Substitutions in a minibinder against a methyltransferase

Our target is an S-adenosylmethionine-dependent methyltransferase from Eubacteriales.

Target sequence: MDISYSVKPIGRVRSDDGGFRLELDPAYRPAMAGLEGFGYLNILWWFSGCDDARSRENLVERSPYARGPERLGVFATRSPMRPNPLALSCAAVTRFDPKAGVIGLSYIDAEDGSPLLDLKPYTPSLDRVEDPPLPVWCAHWPRDVESSGDFPWEDEFNF

Starting binder: SDAKEFKAKLRRLRKLLKKLESLLQQLADMLKSKGPDGDDEEEEEVRKEYQEALKEFVKLMKEMYKLSPKGYFVISHFSSPMRKDQREVLER

Here is the predicted structure of the unmutated complex.
């Protein structure tokens, strides 16, 4: 007998003509207290487009990376097709409006209207690891977000 | 093929991200030279160009998601770092 846990959205991720932002439901806006001043957030949201049974049964990606193995388990990837379609994004804060429940972002890789599940501040003391060991097939990837945009990601993937 | 189309769109998306960063830097530079009250016609035109590029970027993201859920897989490797002067532009 499987044990289930439940989560409830605390708002929405918006990606539209107004840019990228989090919109918190009124009930959760008090939890924004003290969050002002953090430059980056770790954001948990839901891949609603991959919440079907077939997507959630996916455990292995076939050759997803050009230099990677032929079989790569979904936990070694950020694939949305995974047992629990949870997404984790690290995003830069551009605006903080707790009265409106809005946190502006420079970018987030979420589809407009995606359920927002949780957010936590990025802190170097927890989130930054200097020179972590990596598998050989991704050891050449950029070492930080500042250099990531200059990397030819279009050549790194087999899809 | 879908893989070829996806790679072409990813290449275009990366170029759009750089265009957004360049326009944001132009706005940040203009703000430094003119002050924070940006009713200047030159500044407004660059802001319009930024908004148009942003609209194109968002549209392209949606197109990539429709081609494959693996769009999240690829796009999640992108990030847009934020310089302090660029953040100040977006906060306005």

Every structure here, and every gain, loss or tie, is computed rather than measured.

We begin by changing the binder's Leu10 to Phe, Phe73 to Met and Phe78 to Ile. This variant ranks level with the start, which remains the running best. Met73 keeps most of the ring's target neighbours, including Pro64, Tyr65 and Phe159, while Ile78 holds target Tyr107 and Phe10 picks up Trp153. Hydrophobic packing seems to be redistributed with little net effect.

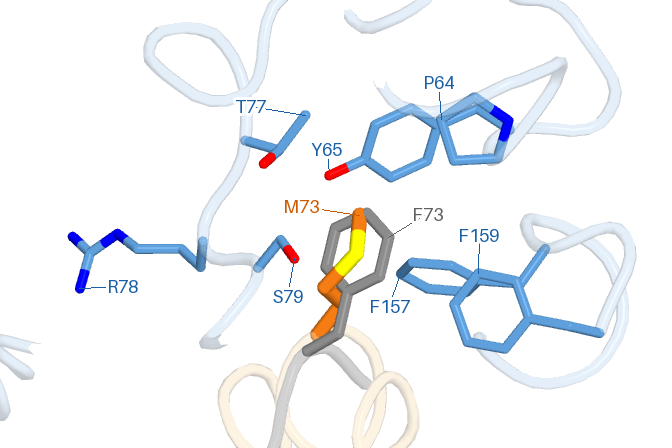
Phe73 to Met, with the old side chain gray, the new one orange, and target residues including Pro64, Tyr65 and Phe159 blue. The close-ups each come from a single predicted structure, whose polar contacts are dashed; the text goes by what most predictions agree on, which may be fewer bonds.

With Leu54 to Trp, Tyr72 to Val and Glu91 to Tyr, the binder ranks worse. Originally, Leu54 rests on target Gly19 and Phe20, and Tyr72 against Trp45, Phe47 and Pro80. The variant cannot be placed reliably, so we have no new contacts to explain the drop.

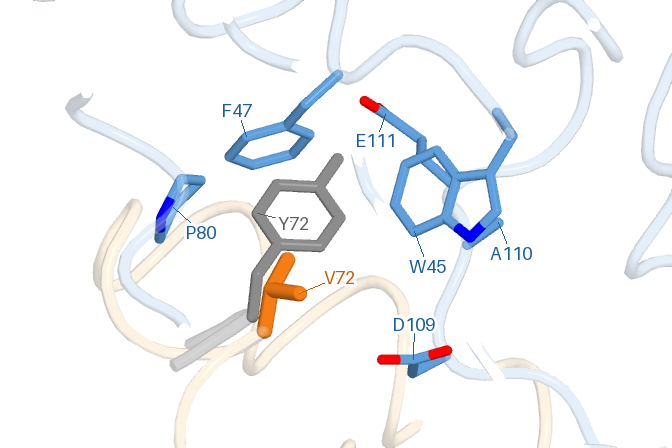
Tyr72 to Val, with target Trp45, Phe47 and Pro80.

Phe73 to Tyr, alone, scores about the same as the start. In the binder's third helix, the ring keeps its target partners and adds Glu61 and Phe157. The site apparently accommodates a hydroxyl without rewarding it.

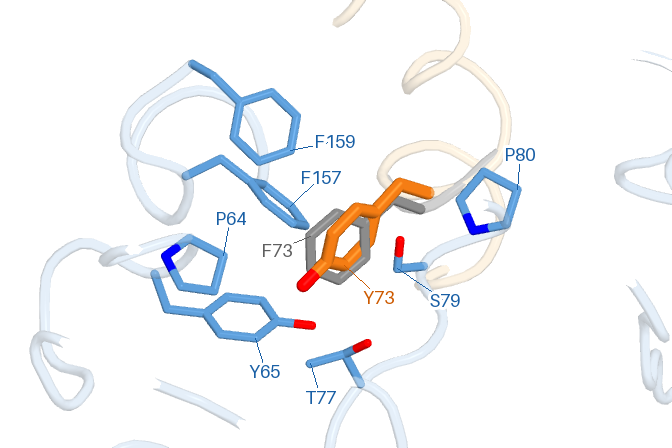
Phe73 to Tyr, among target Pro64, Tyr65 and Phe157.

In the loop after that helix, Phe78 to His scores below the running best. Phenylalanine lies against target Tyr107 and Trp153, whereas histidine meets only Gly149, and the neighbouring binder His77 loses its hydrogen bond to target Tyr65. A more polar ring probably suits this aromatic patch less well.

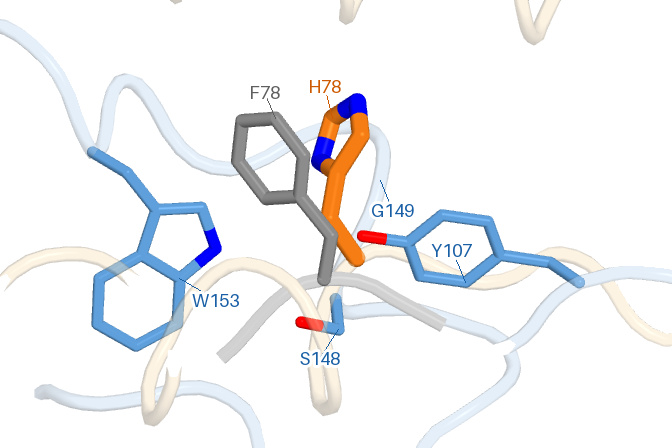
Phe78 to His, with target Tyr107, Gly149 and Trp153.

Combining Lys7 to Pro, Phe73 to Val and Ser80 to Asp ranks far worse. In the start, Lys7 hydrogen-bonds to target Phe157, Ser80 to Ser106, and Phe73 packs broadly. Proline may disturb the first helix and valine may leave a gap, but without a trustworthy model of this complex, those are guesses.

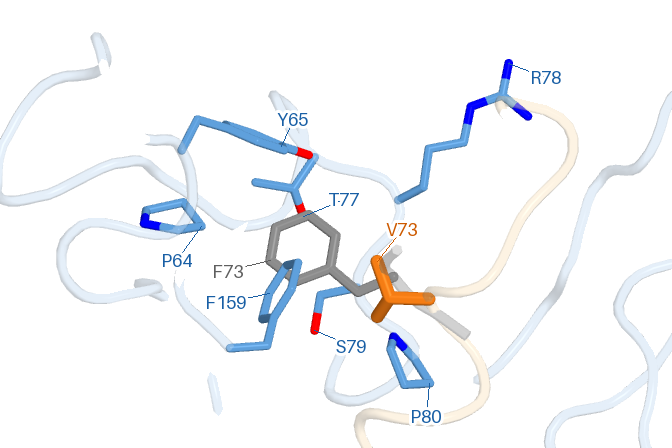
Phe73 to Val, with target Pro64, Tyr65 and Phe159.

Lys62 to Gln, in the second helix, ranks better and becomes the running best. Both side chains merely graze target Ser15. Elsewhere, binder Leu17 reaches target Tyr107, and binder Tyr72 trades target Glu111 for Asp109. The contacts at position 62 itself do not explain the gain.

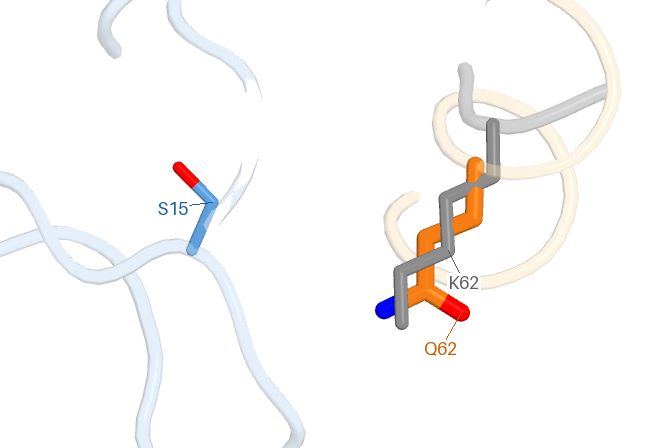
Lys62 to Gln, beside target Ser15.

Carrying Gln62 forward, we change His77 to Tyr, which scores far below the running best. From the third helix, histidine hydrogen-bonds to target Tyr65 while nestling among Trp141, Trp153 and Phe157. Tyrosine stays against those rings but loses target Tyr65, suggesting that aromatic packing cannot replace histidine's particular size and hydrogen bonding.

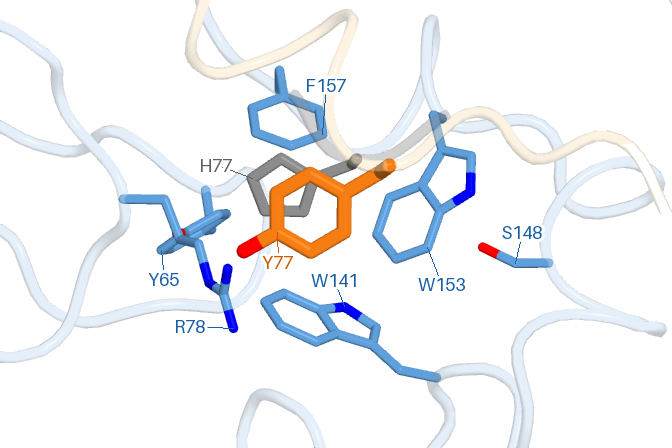
His77 to Tyr, with target Tyr65, Trp141, Trp153 and Phe157.

Met61 to Asn, in the second helix, ranks worse. Methionine stretches across target Phe20, Tyr107 and Asp109, while asparagine hardly reaches that surface. A short, polar side chain is probably poor cover for the aromatic rings.

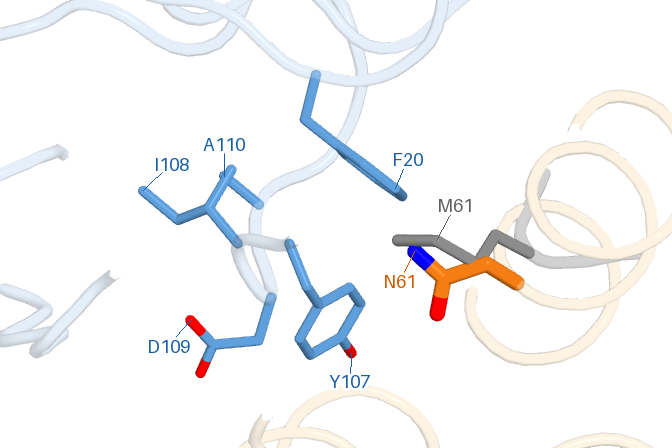
Met61 to Asn, with target Phe20, Tyr107 and Asp109.

Back in the loop, Phe78 to Met scores below the running best. Methionine only brushes target Tyr107 and Trp153, where the ring makes steady contact. Hydrophobicity alone seems insufficient, so shape may matter too.

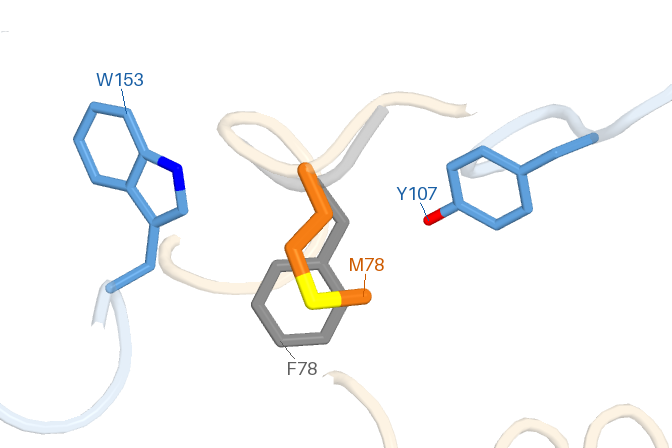
Phe78 to Met, with target Tyr107 and Trp153.

Next come Tyr65 to Ile, Gly71 to His and Ile75 to Leu. The variant scores above the running best, and all three are carried forward. Ile65 gives up a hydrogen bond to the backbone of target Asp109 but gains nonpolar contact with Phe47. Leu75 preserves the backbone bond to target Tyr107, and position 71 has no lasting contact either way. Meanwhile, binder Gln62 now bonds to the target backbone at Ala110 and Asp112. The second helix may be better seated, though we cannot credit any single substitution.

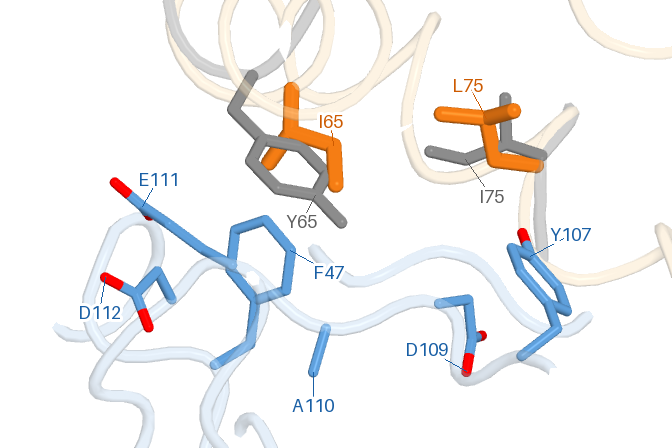
Tyr65 to Ile and Ile75 to Leu, with target Phe47, Tyr107 and Glu111.

Together, Lys7 to Glu, Leu10 to Met and Gln62 to His rank worse. Glu7 brings a negative charge near target Asp155, while Met10 stays on Glu154. His62 keeps the hydrogen bond to target Asp112 but exchanges Ala110 for Ser15. Either charge repulsion or the altered bonding could contribute.

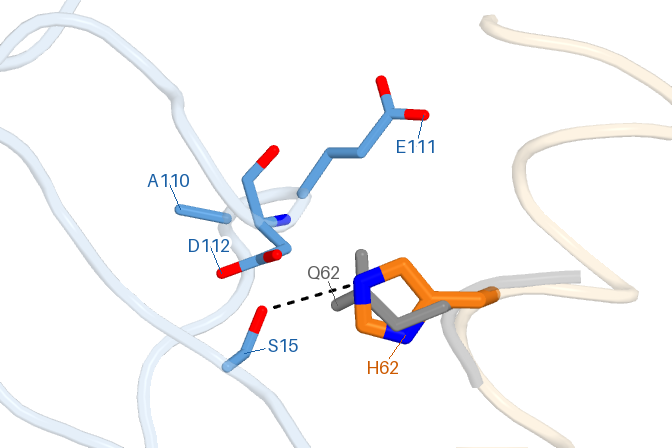
Gln62 to His, with target Ser15, Ala110 and Asp112.

A variant with Val58 to Gln, Phe73 to Met and His77 to Ser scores below the running best. Gln58 adds hydrogen bonds to the target backbone at Asp16 and Gly19, but Met73 covers less than the ring does, and Ser77 loses target Tyr65, Trp141 and Phe157. Vacating the histidine's site is a plausible cost, although it is not isolated here.

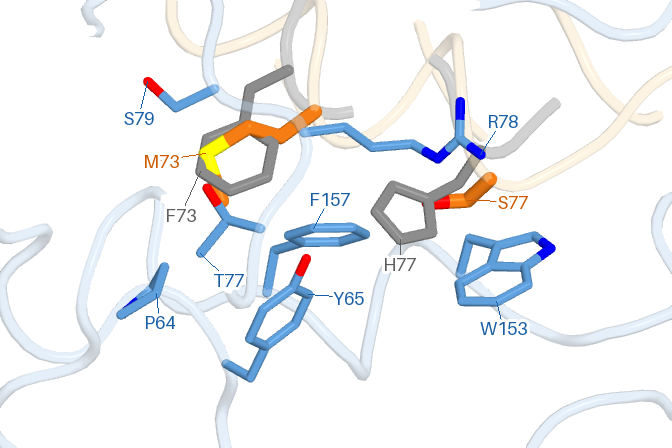
Phe73 to Met and His77 to Ser, with target Tyr65, Trp153 and Phe157.

Now take Arg14 to Tyr, Val74 to Phe and His77 to Val, which rank far worse as a set. Phe74 extends onto target Trp153 and Glu154. However, Tyr14 cannot keep arginine's salt bridge to target Glu154, and Val77 has no side-chain hydrogen bond to offer target Tyr65. The extra packing apparently fails to compensate.

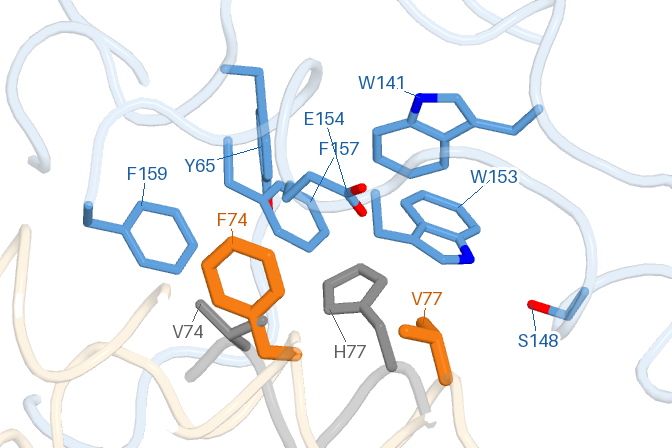
Val74 to Phe and His77 to Val, with target Tyr65, Trp153 and Phe157.

Changing Arg14 to Val, Phe73 to Leu and Arg87 to Tyr gives a worse ranking. Position 14 forfeits its salt bridge, Leu73 no longer reaches target Pro64, Tyr65 or Phe157, and in the fourth helix Tyr87 swaps a hydrogen bond to target Val93 for packing against Thr94 and Ser106. Any of these could matter.

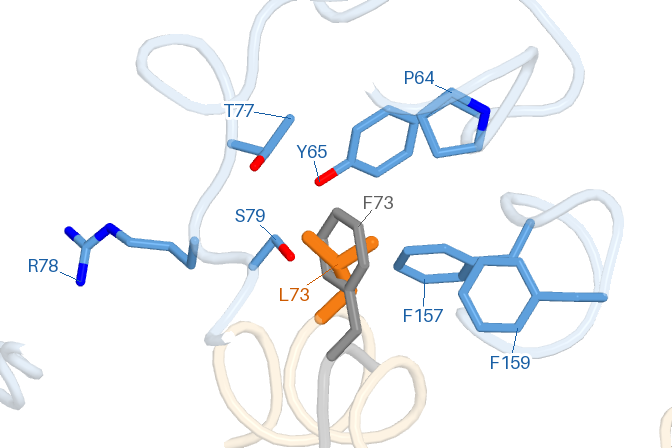
Phe73 to Leu, with target Pro64, Tyr65 and Phe157.

With Leu17 to Val, Phe73 to Thr and Leu90 to Asn, the design scores far below the running best. Thr73 bonds to the backbone of target Ser79 but abandons much of the ring's footprint, and Asn90 largely lets go of target Thr94. Position 17 has no stable target partner before or after. Lost nonpolar packing is a likely explanation.

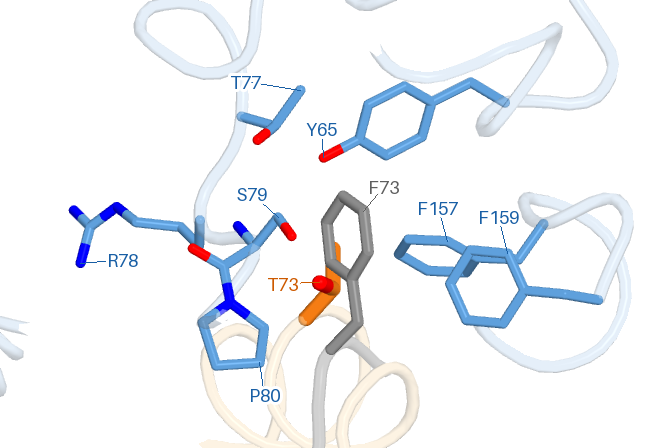
Phe73 to Thr, with target Tyr65, Ser79 and Phe159.

The combination of Phe73 to Gln, Phe78 to Ile and Ser79 to Gly ranks worse. Gln73 hydrogen-bonds to target Tyr65, Arg78 and Ser79 but leaves Pro64 and Phe159. In the binder's loop, Ile78 loses target Tyr107, and Gly79 loses the bond to target Val145. The new polar contacts seem not to repay these losses, and glycine may also loosen the loop.

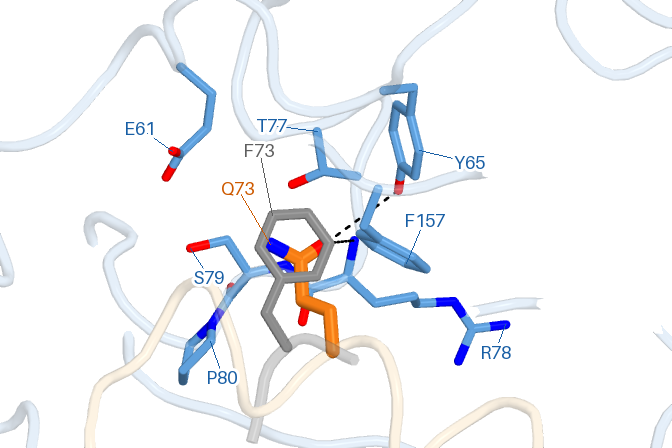
Phe73 to Gln, with target Tyr65, Arg78 and Ser79.

Pro69 to Lys, Tyr72 to Ser and Phe73 to Met, all in the third helix, leave the ranking about unchanged and are not kept. Where proline touches target Cys50 and Met81, lysine keeps Cys50, bonds to the backbone of Gly49 and forms a salt bridge with Asp52. That may offset the packing lost with the two rings.

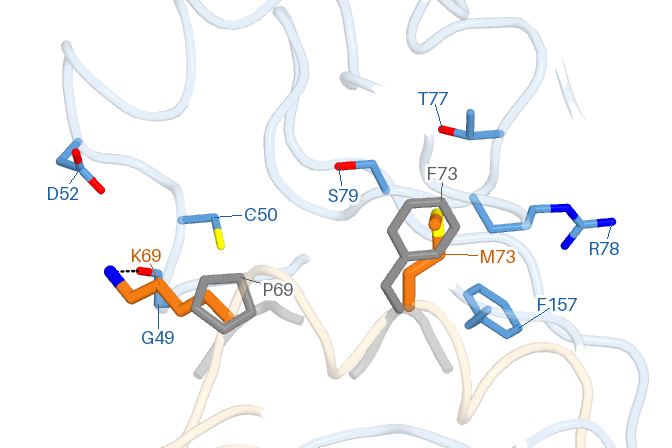
Pro69 to Lys and Phe73 to Met, with target Gly49, Asp52 and Phe157.

The overall best therefore carries Lys62 to Gln, Tyr65 to Ile, Gly71 to His and Ile75 to Leu. It ranks far better than the start, and its interface is predicted with confidence.

Final binder: SDAKEFKAKLRRLRKLLKKLESLLQQLADMLKSKGPDGDDEEEEEVRKEYQEALKEFVKLMQEMIKLSPKHYFVLSHFSSPMRKDQREVLER

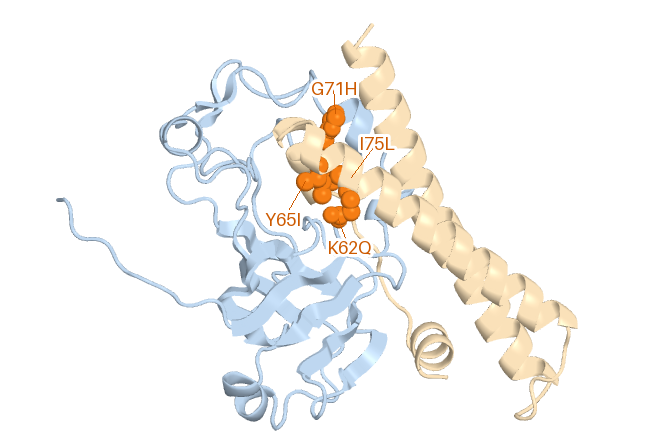
The final complex, with the target pale blue, the binder pale orange and the substituted side chains as orange spheres.

So what does this target want? The predictions favor histidine at binder position 77, bonded to target Tyr65 amid aromatic rings, since every variant replacing it ranks worse. They favor Phe78 against target Tyr107 and Trp153, and a long nonpolar Met61 over target Phe20. At binder position 73, phenylalanine or tyrosine serves, and methionine is tolerated in some combinations. Shorter or more polar aliphatic residues there appear only in worse variants, always alongside other substitutions. Binder Tyr72 looks more negotiable, at least when Lys69 accompanies its replacement.

Around that core, the predictions favor binder Gln62 bonding to the target backbone, with Ile65, His71 and Leu75 as a group. More tentatively, they favor positive side chains such as Arg14 on the first helix, facing the acidic stretch around target Glu154. They argue against putting negative charge there, replacing His77, or giving up close packing on the target's aromatic rings without a compensating contact.